Target, a carrier domain-containing protein from Desulfovibrio: MQHNEFIDIFKDVIQSDSDIAMDSTLEGIEEWDSMAMMALIAYFDVKLGITVTFDQLHALKCVRDVALLVPGFEA

Starting binder, a nanobody (VHH): QVQLVESGGGLVQAGDSLRLSCAASGRTFEIRIMGWFRQAPGKERERVASILWSNGSTDYADSVKGRFTISRDNAKRTLYLQMNTLKPEDTAVYYCAAFDSDREFYWGQGTQVTVSS

Structure prediction before any mutation:
Amino acid sequence: MQHNEFIDIFKDVIQSDSDIAMDSTLEGIEEWDSMAMMALIAYFDVKLGITVTFDQLHALKCVRDVALLVPGFEA
Amino acid sequence: QVQLVESGGGLVQAGDSLRLSCAASGRTFEIRIMGWFRQAPGKERERVASILWSNGSTDYADSVKGRFTISRDNAKRTLYLQMNTLKPEDTAVYYCAAFDSDREFYWGQGTQVTVSS
Repeated sequence: MQHNEFIDIFKDVIQSDSDIAMDSTLEGIEEWDSMAMMALIAYFDVKLGITVTFDQLHALKCVRDVALLVPGFEA
Repeated sequence: QVQLVESGGGLVQAGDSLRLSCAASGRTFEIRIMGWFRQAPGKERERVASILWSNGSTDYADSVKGRFTISRDNAKRTLYLQMNTLKPEDTAVYYCAAFDSDREFYWGQGTQVTVSS
């Protein structure tokens, strides 16, 4: 999965129109809240077949950290 | 659509227990994740607990770990929150929430929990 492909998916899942890059801090994204995290957890479960928890997401700092959870993401 | 109806709230003393229920109807087979949120007067709504529908994986806010237990009954399409060792700071309106396969969030009307000191 390419960087721009992940950014598009991430923005769609959390429903953000903000300028987001791989080094964007999650704390700096207004839409990054418990609802966004629920949507992302559902995405990982349904589309990728992996279980992600809120504790895991709360430990992350930037968008790249989320991307690294995706199997086959090209770092 | 999913319709959510909470019940089981009330007025209790510190140290007491309550069990909240959330009955889900409509397209409940499309639910991906459900959870409980709460909102105290003058505060932001906060997540209390959640359960991933596919495998039953649970997640809790730090403030309730060890005291609250989220569970489900798939046959009854019901979500539960067992609240033990209640404290005055648990006083809030408790909302059931669901996120479905159409990426829509659904909320119940809320049930009041009041814990007197």

The site centers on a helical, largely nonpolar stretch of the target that includes M35, M38, A39, A42 and V46. Binder F37, F99, F105 and W107 lay aromatic rings against it, while CDR2 meets target D45, T51 and F54, and CDR3 reaches target D12. Numbering runs sequentially along each chain and follows no antibody scheme. All structures and binding effects here are computed, and none is measured. The starting binder is the first baseline, and a mutant replaces the baseline only by ranking higher.

## Mutant 1

L52F/S57R/D59S ranks far lower than the baseline and is dropped. In the baseline, binder L52 lies against target D45, S57 grazes target T51, and D59 rests on target F54 while hydrogen bonding to its backbone. The mutant has no reliable pose. A shorter serine may fail to reach that backbone, or the two larger side chains may crowd CDR2.

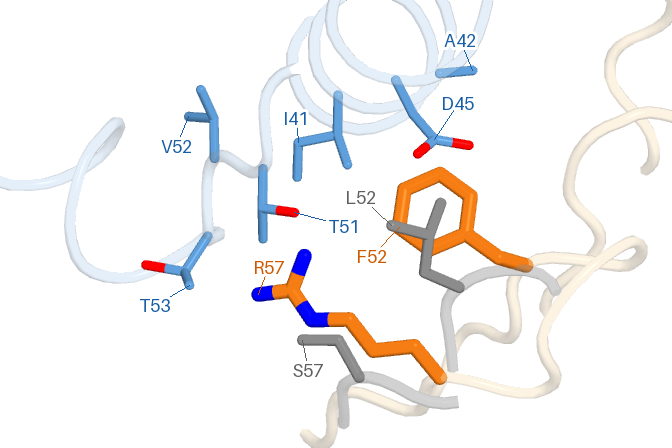
Binder L52F/S57R near target D45, T51 and T53, with old side chains in gray, new ones in orange and target residues in blue. In every panel, a dashed line is a polar contact in that particular model; the description keeps to bonds found in a majority of the models.

## Mutant 2

L52I/S57E/F99R is predicted to impair binding severely, so the baseline stays. Binder F99, in CDR3, normally covers target A39 and A42, a nonpolar patch that offers arginine no compensating charge. The CDR2 mutations also reshape the side chain beside target D45 and add an acid near target T51. With no dependable model of the complex, any of these could be responsible.

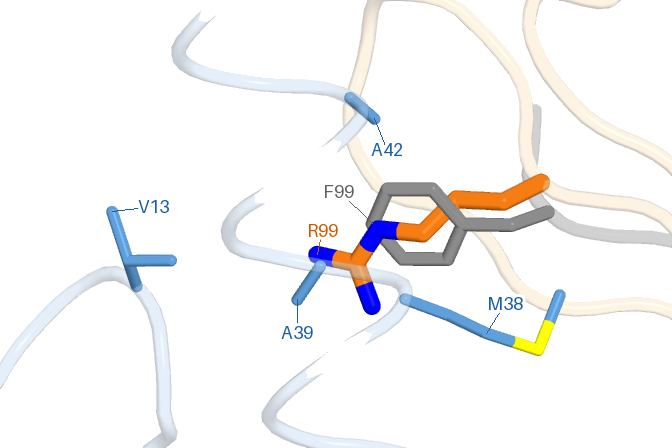
Binder F99R with target V13, M38, A39 and A42.

## Mutant 3

N55D/R103L/E104R ranks about level with the baseline and is not kept. Binder position 103 trades a salt bridge to target D12 for leucine packing against target A42, Y43, V46 and K47. Binder N55D loses the hydrogen bond to target T51, and position 104 makes no lasting contact either way. Elsewhere, binder R32 gains a salt bridge to target D45 as binder K65 loses one to target D55. The gains and losses appear to cancel.

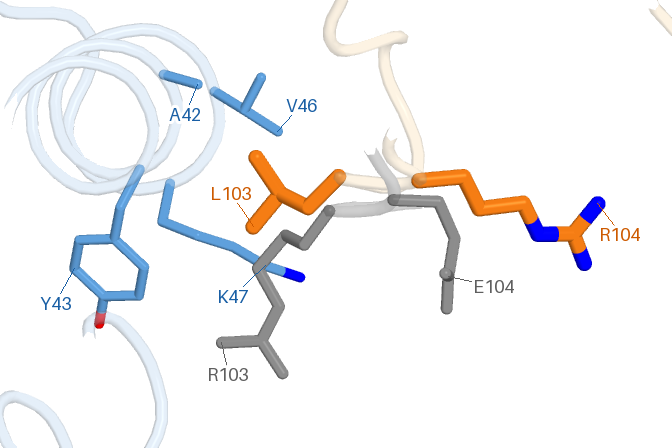
Binder R103L/E104R with target A42, Y43, V46 and K47, the old binder overlaid on the new pose.

## Mutant 4

S50T/F99Y/R103E ranks higher and becomes the baseline. In CDR2, binder S50 only brushes target F54, whereas threonine, with its extra methyl, contacts both M38 and F54. Binder Y99 keeps the ring over target A39 and A42, and binder F105 now also reaches A39. R103E turns the salt bridge with target D12 into a like-charge pairing, which should be unfavorable. Better packing plausibly outweighs that cost, though no mutation is tested alone.

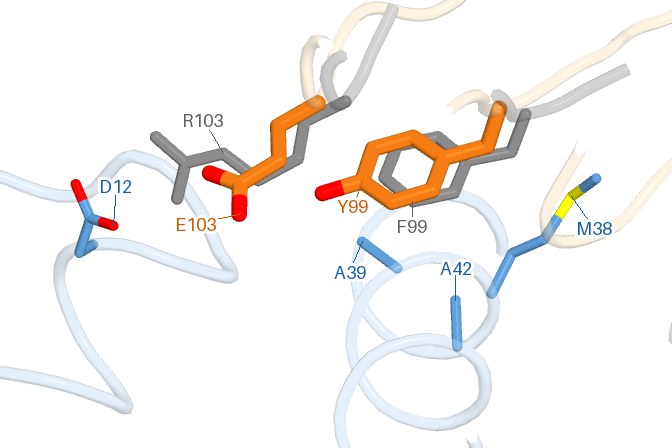
Binder F99Y/R103E with target D12, M38, A39 and A42.

## Mutant 5

With S54G/D59N, the design ranks far lower, and both CDR2 mutations are discarded. Glycine removes the binder hydroxyl that hydrogen bonds to target D45. Binder N59 still sits against target F54 but no longer bonds to its backbone, perhaps because an amide is a weaker acceptor than a carboxylate. Losing these polar anchors together is a likely cause of the drop.

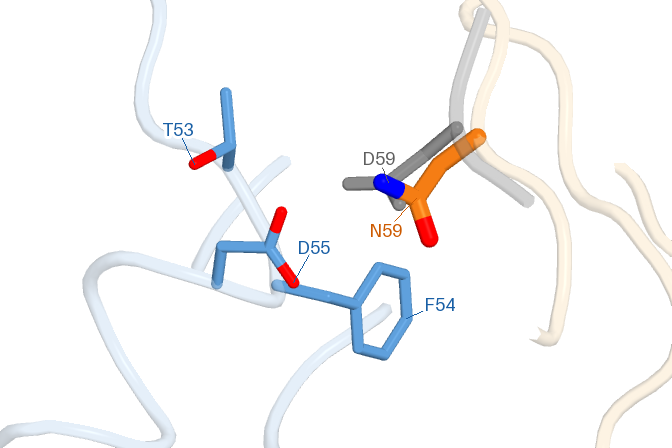
Binder D59N with target T53, F54 and D55.

## Mutant 6

M34L/T50M/A97Y sharply impairs predicted binding and is set aside. No trustworthy pose emerges. Binder T50 fits against target M38 and F54, where methionine may be too long. Binder M34 scarcely meets target M38, and A97 has no stable target contact, so those mutations could act through the nanobody's own packing or, for tyrosine, through added bulk.

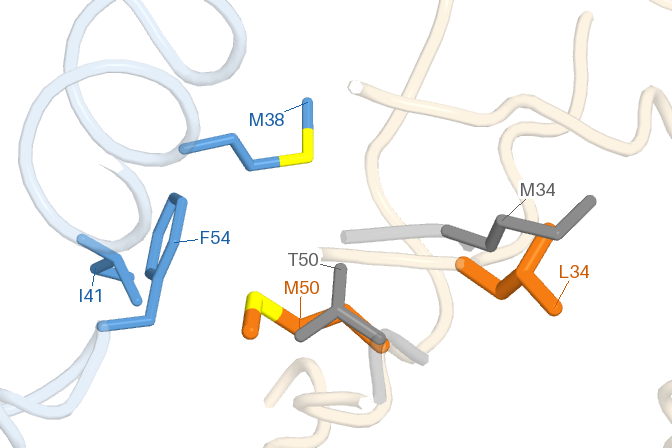
Binder M34L/T50M with target M38, I41 and F54.

## Mutant 7

G35D/F105L ranks much lower, leaving the baseline in place. The mutant cannot be placed on the target with confidence. Binder F105, in CDR3, spans target M35, M38 and A39, and leucine offers less surface for that job. In CDR1, binder G35 lies just at the edge of target M38, so aspartate there may bury a charge against a nonpolar side chain.

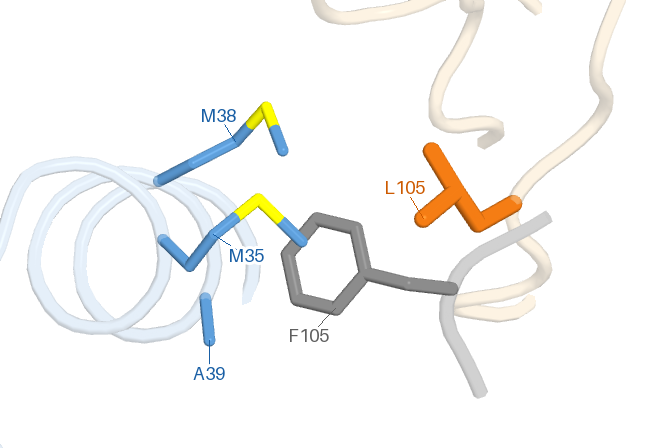
Binder F105L with target M35, M38 and A39.

## Mutant 8

For M34L/S57N/D59L, the prediction is much weaker binding, and nothing carries forward. Binder M34 and S57 make only glancing contacts, with target M38 and T51 respectively. Binder D59 has more to lose, since a leucine side chain cannot hydrogen bond to the backbone of target F54. This explanation is tentative because the mutant's pose is unresolved.

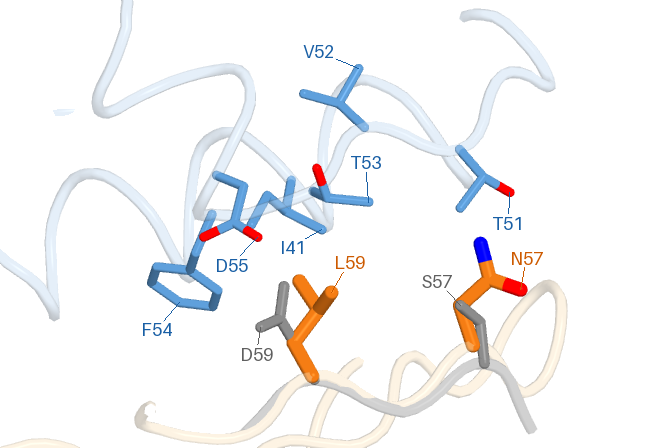
Binder S57N/D59L near target T51, T53 and F54, the mutant overlaid on the earlier design's pose.

## Mutant 9

G35E/L52G/Y99W ranks far below the baseline and is dropped. It again puts an acid near target M38, while stripping away the binder leucine that rests on target D45 and enlarging the ring over target A39 and A42. Charge burial, lost packing and crowding are all plausible, but there is no reliable complex to distinguish them.

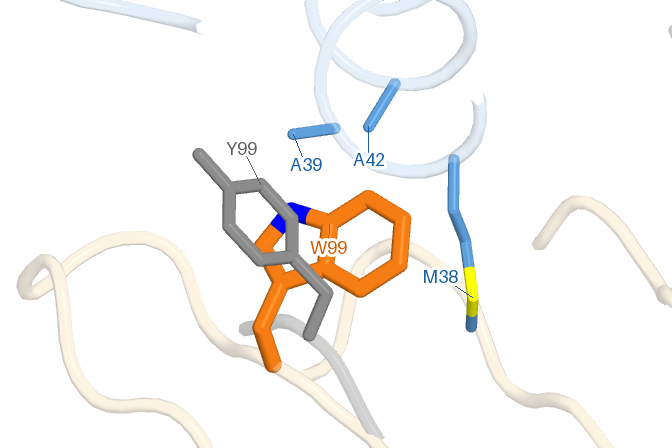
Binder Y99W with target M38, A39 and A42, the mutant superimposed on the earlier design's pose.

## Mutant 10

I33R/L52K/F105V is predicted to impair binding greatly, and the baseline holds. Binder I33 and F105 both contact target M38, so the mutations give that methionine a charged neighbor and a smaller nonpolar one. Lysine at binder position 52 might in principle pair with target D45, but no convincing pose supports that idea.

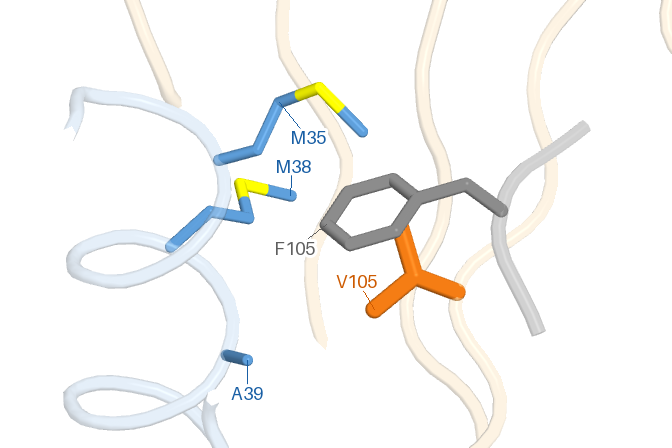
Binder F105V with target M35, M38 and A39.

## Mutant 11

R32M/E103Y is predicted to improve binding and becomes the baseline. In CDR1, binder M32 keeps arginine's contacts with target A42 and V46 without holding a positive charge near target K47. Binder Y103 likewise removes the acid beside target D12. It settles against target D12, V13 and Y43 and forms a backbone hydrogen bond with Q15.

Binder Y99 also gains a hydrogen bond to the backbone of target V13, while binder N55 and D59 lose theirs to target T51 and F54. Relief of repulsion and broader packing probably outweigh those losses.

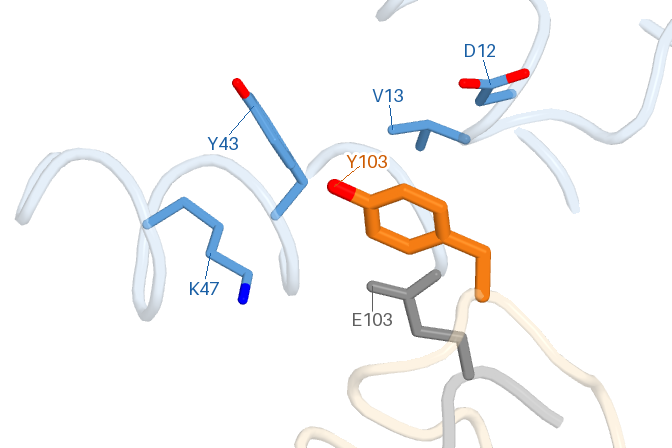
Binder E103Y with target D12, V13, Y43 and K47.

## Mutant 12

N55L/A98L/Y99W ranks far lower and is not adopted. Binder W99 touches more of the target, adding V13 and Y43 to A39 and A42, but lacks tyrosine's hydrogen bond to V13. Binder S54 also loses its bond to target D45. Neither new leucine makes substantial target contact. The added bulk may shift the loops at the expense of polar contacts.

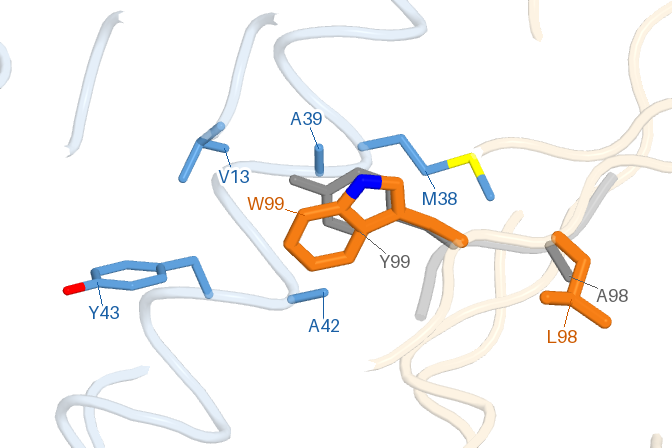
Binder A98L/Y99W with target V13, M38, A39, A42 and Y43.

## Mutant 13

With I33L/S101D/F105M, predicted binding falls steeply, so the baseline stays. Binder L33 adds target I41 to its contacts, and D101, like serine, only skims target K47. Binder M105 retains target M35 and M38 but loses A39. A flexible chain may substitute poorly for the flat ring. Still, binder D59 regains its backbone bond to target F54, and the contacts do not readily explain so large a drop.

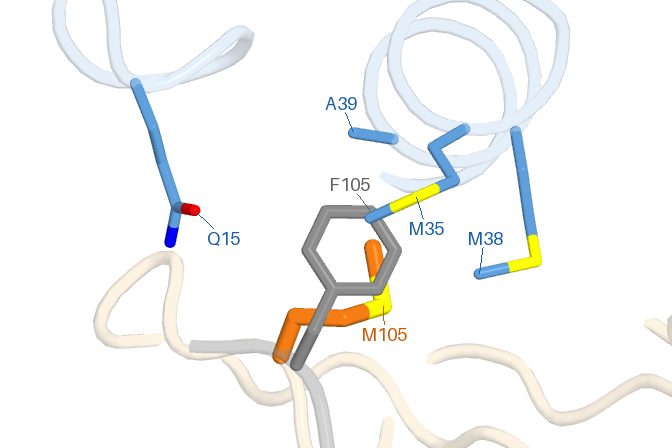
Binder F105M with target Q15, M35, M38 and A39.

## Mutant 14

G35I/Y99Q/F105I ranks much lower and is discarded. It removes the CDR3 rings that together cover target M35, M38, A39 and A42, leaving a polar glutamine where tyrosine meets the alanines. Isoleucine at binder position 35 may also need room that is unavailable beside target M38. The pose is too uncertain to check either idea.

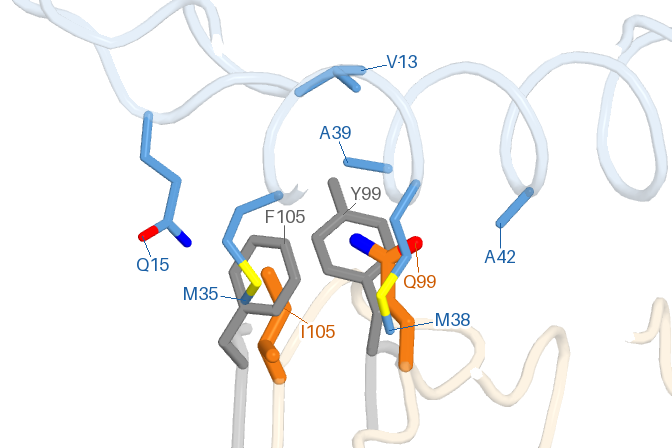
Binder Y99Q/F105I with target V13, M35, M38, A39 and A42.

## Mutant 15

G35I/D59Y is predicted to impair binding heavily, and neither mutation is kept. No credible pose is found. In this baseline binder D59 contacts target F54 without a hydrogen bond, so loss of that bond cannot be the reason. Crowding seems more likely, from tyrosine near target F54, isoleucine near target M38, or both.

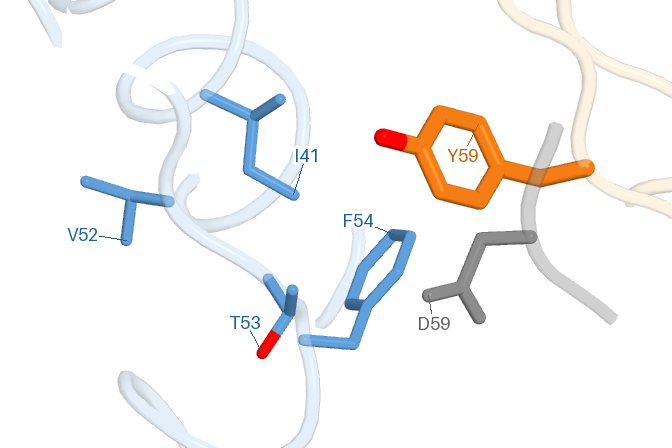
Binder D59Y with target I41, V52, T53 and F54.

## Mutant 16

I33A/W53I/Y99V ranks higher, and all three mutations enter the baseline. Each shrinks a side chain. Binder A33 keeps target M38 but gives up A42, and V99 keeps target A39 but gives up A42 and the hydrogen bond to V13. Binder position 53 has no persistent target contact before or after.

The gains lie elsewhere: binder F37, L52 and A97 pick up target S34, A42 and M35, respectively. Smaller side chains may let the target helix seat more closely across the nanobody's face.

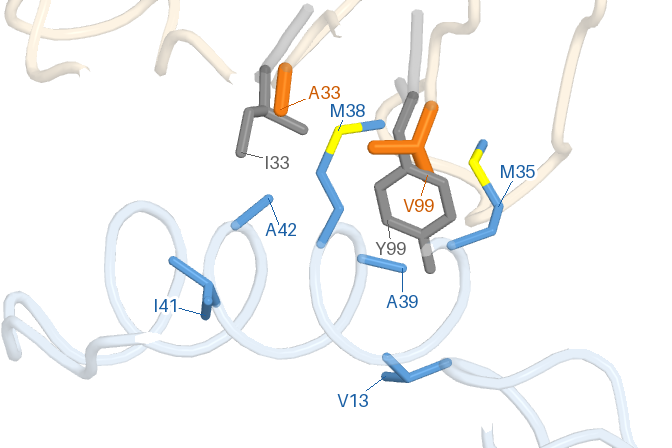
Binder I33A/Y99V with target V13, M38, A39 and A42.

## Mutant 17

T50A/D59E/F105L ranks far lower and is set aside. Binder F105 now reaches target I14, Q15, M35 and A39, of which leucine retains only M35. Binder A50 loses target M38, and Y103 loses its backbone bond with target Q15. The longer binder E59 adds target T53 and a hydrogen bond to the F54 backbone, apparently too little to repay the lost packing.

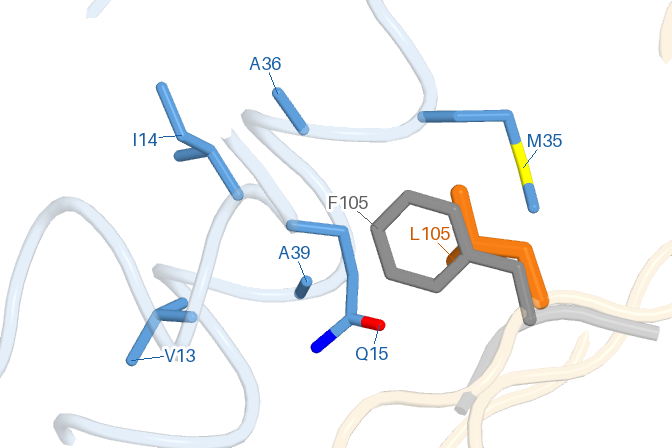
Binder F105L with target I14, Q15, M35 and A39.

## Mutant 18

M32F/A98I brings a large predicted loss of binding, leaving the baseline unchanged. Binder F32 holds target V46 but loses A42, and I98 makes no sustained target contact. Binder L52, A97 and Y103 also lose their contacts with target A42, M35 and D12, respectively. Such scattered losses suggest that the bulkier residues disturb the overall seating.

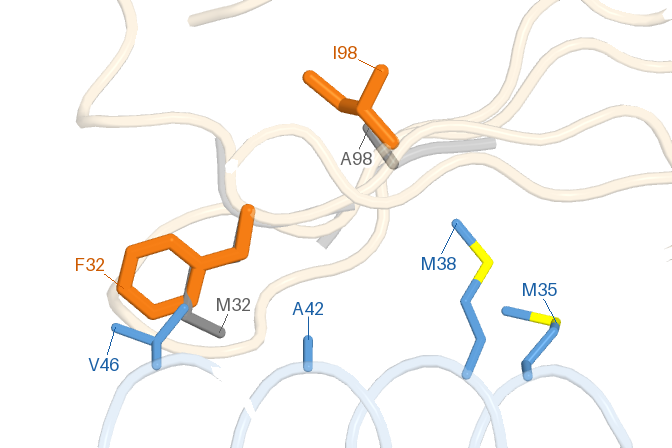
Binder M32F/A98I with target M35, M38, A42 and V46.

## Mutant 19

M32R/V99F/Y103G ranks far below the baseline and is dropped. It yields no dependable pose. Glycine removes the binder ring that lies against target D12, V13 and Y43, and may loosen CDR3. The other mutations restore starting residues, which could bring back repulsion from target K47 and excess bulk over target A39.

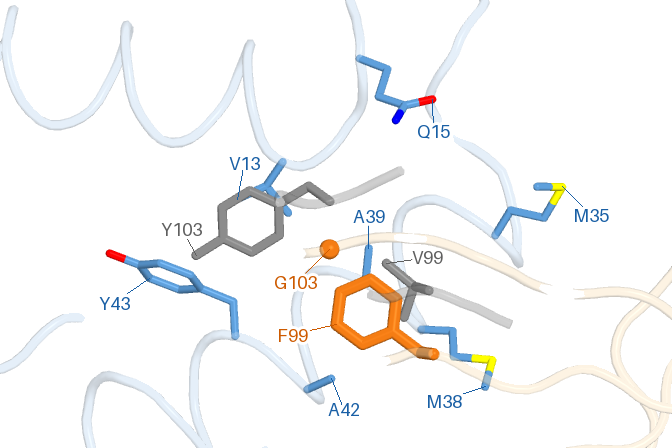
Binder V99F/Y103G with target V13, Q15, A39, A42 and Y43.

## What the predictions favor

The best design is mutant 16, which carries R32M/I33A/S50T/W53I/F99V/R103Y relative to the start. It ranks far higher than the starting binder, and its interface is modelled with confidence.

Final binder: QVQLVESGGGLVQAGDSLRLSCAASGRTFEIMAMGWFRQAPGKERERVATILISNGSTDYADSVKGRFTISRDNAKRTLYLQMNTLKPEDTAVYYCAAVDSDYEFYWGQGTQVTVSS

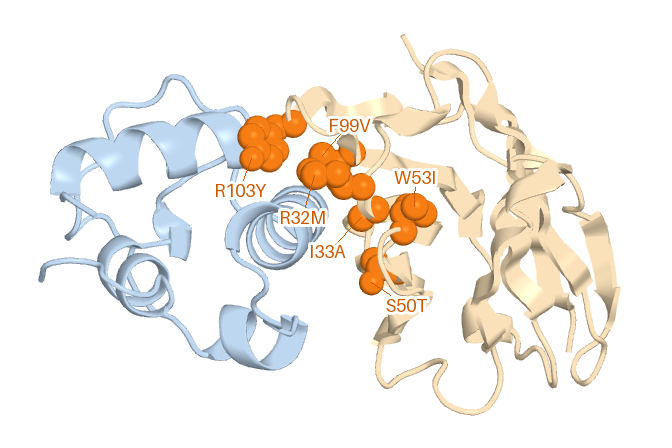
The whole final complex, with the target in pale blue, the binder in pale orange and side chains that differ from the start as orange spheres.

Because the mutations always come in groups, preferences at single positions are inferences. The predictions favor a close nonpolar fit around target M35, M38, A39 and A42. Binder F37, F105 and W107 supply aromatic surface, while compact A33, A97 and V99 appear to leave room for the helix. Threonine suits binder position 50, where it reaches both target M38 and F54.

At the rim, the favored binder has an uncharged, flexible M32 against target A42 and V46, and an aromatic Y103 against target D12, V13 and Y43. It keeps L52 and the S54 hydroxyl at target D45, along with R47 and D59 at target F54.

Every mutant that replaces binder G35, L52, D59, A98 or F105 ranks far lower, so the predictions favor leaving these alone. They also argue against placing charge on the target's nonpolar helix face, leaving like charges beside target D12 or K47, and adding bulk where a small side chain already fits.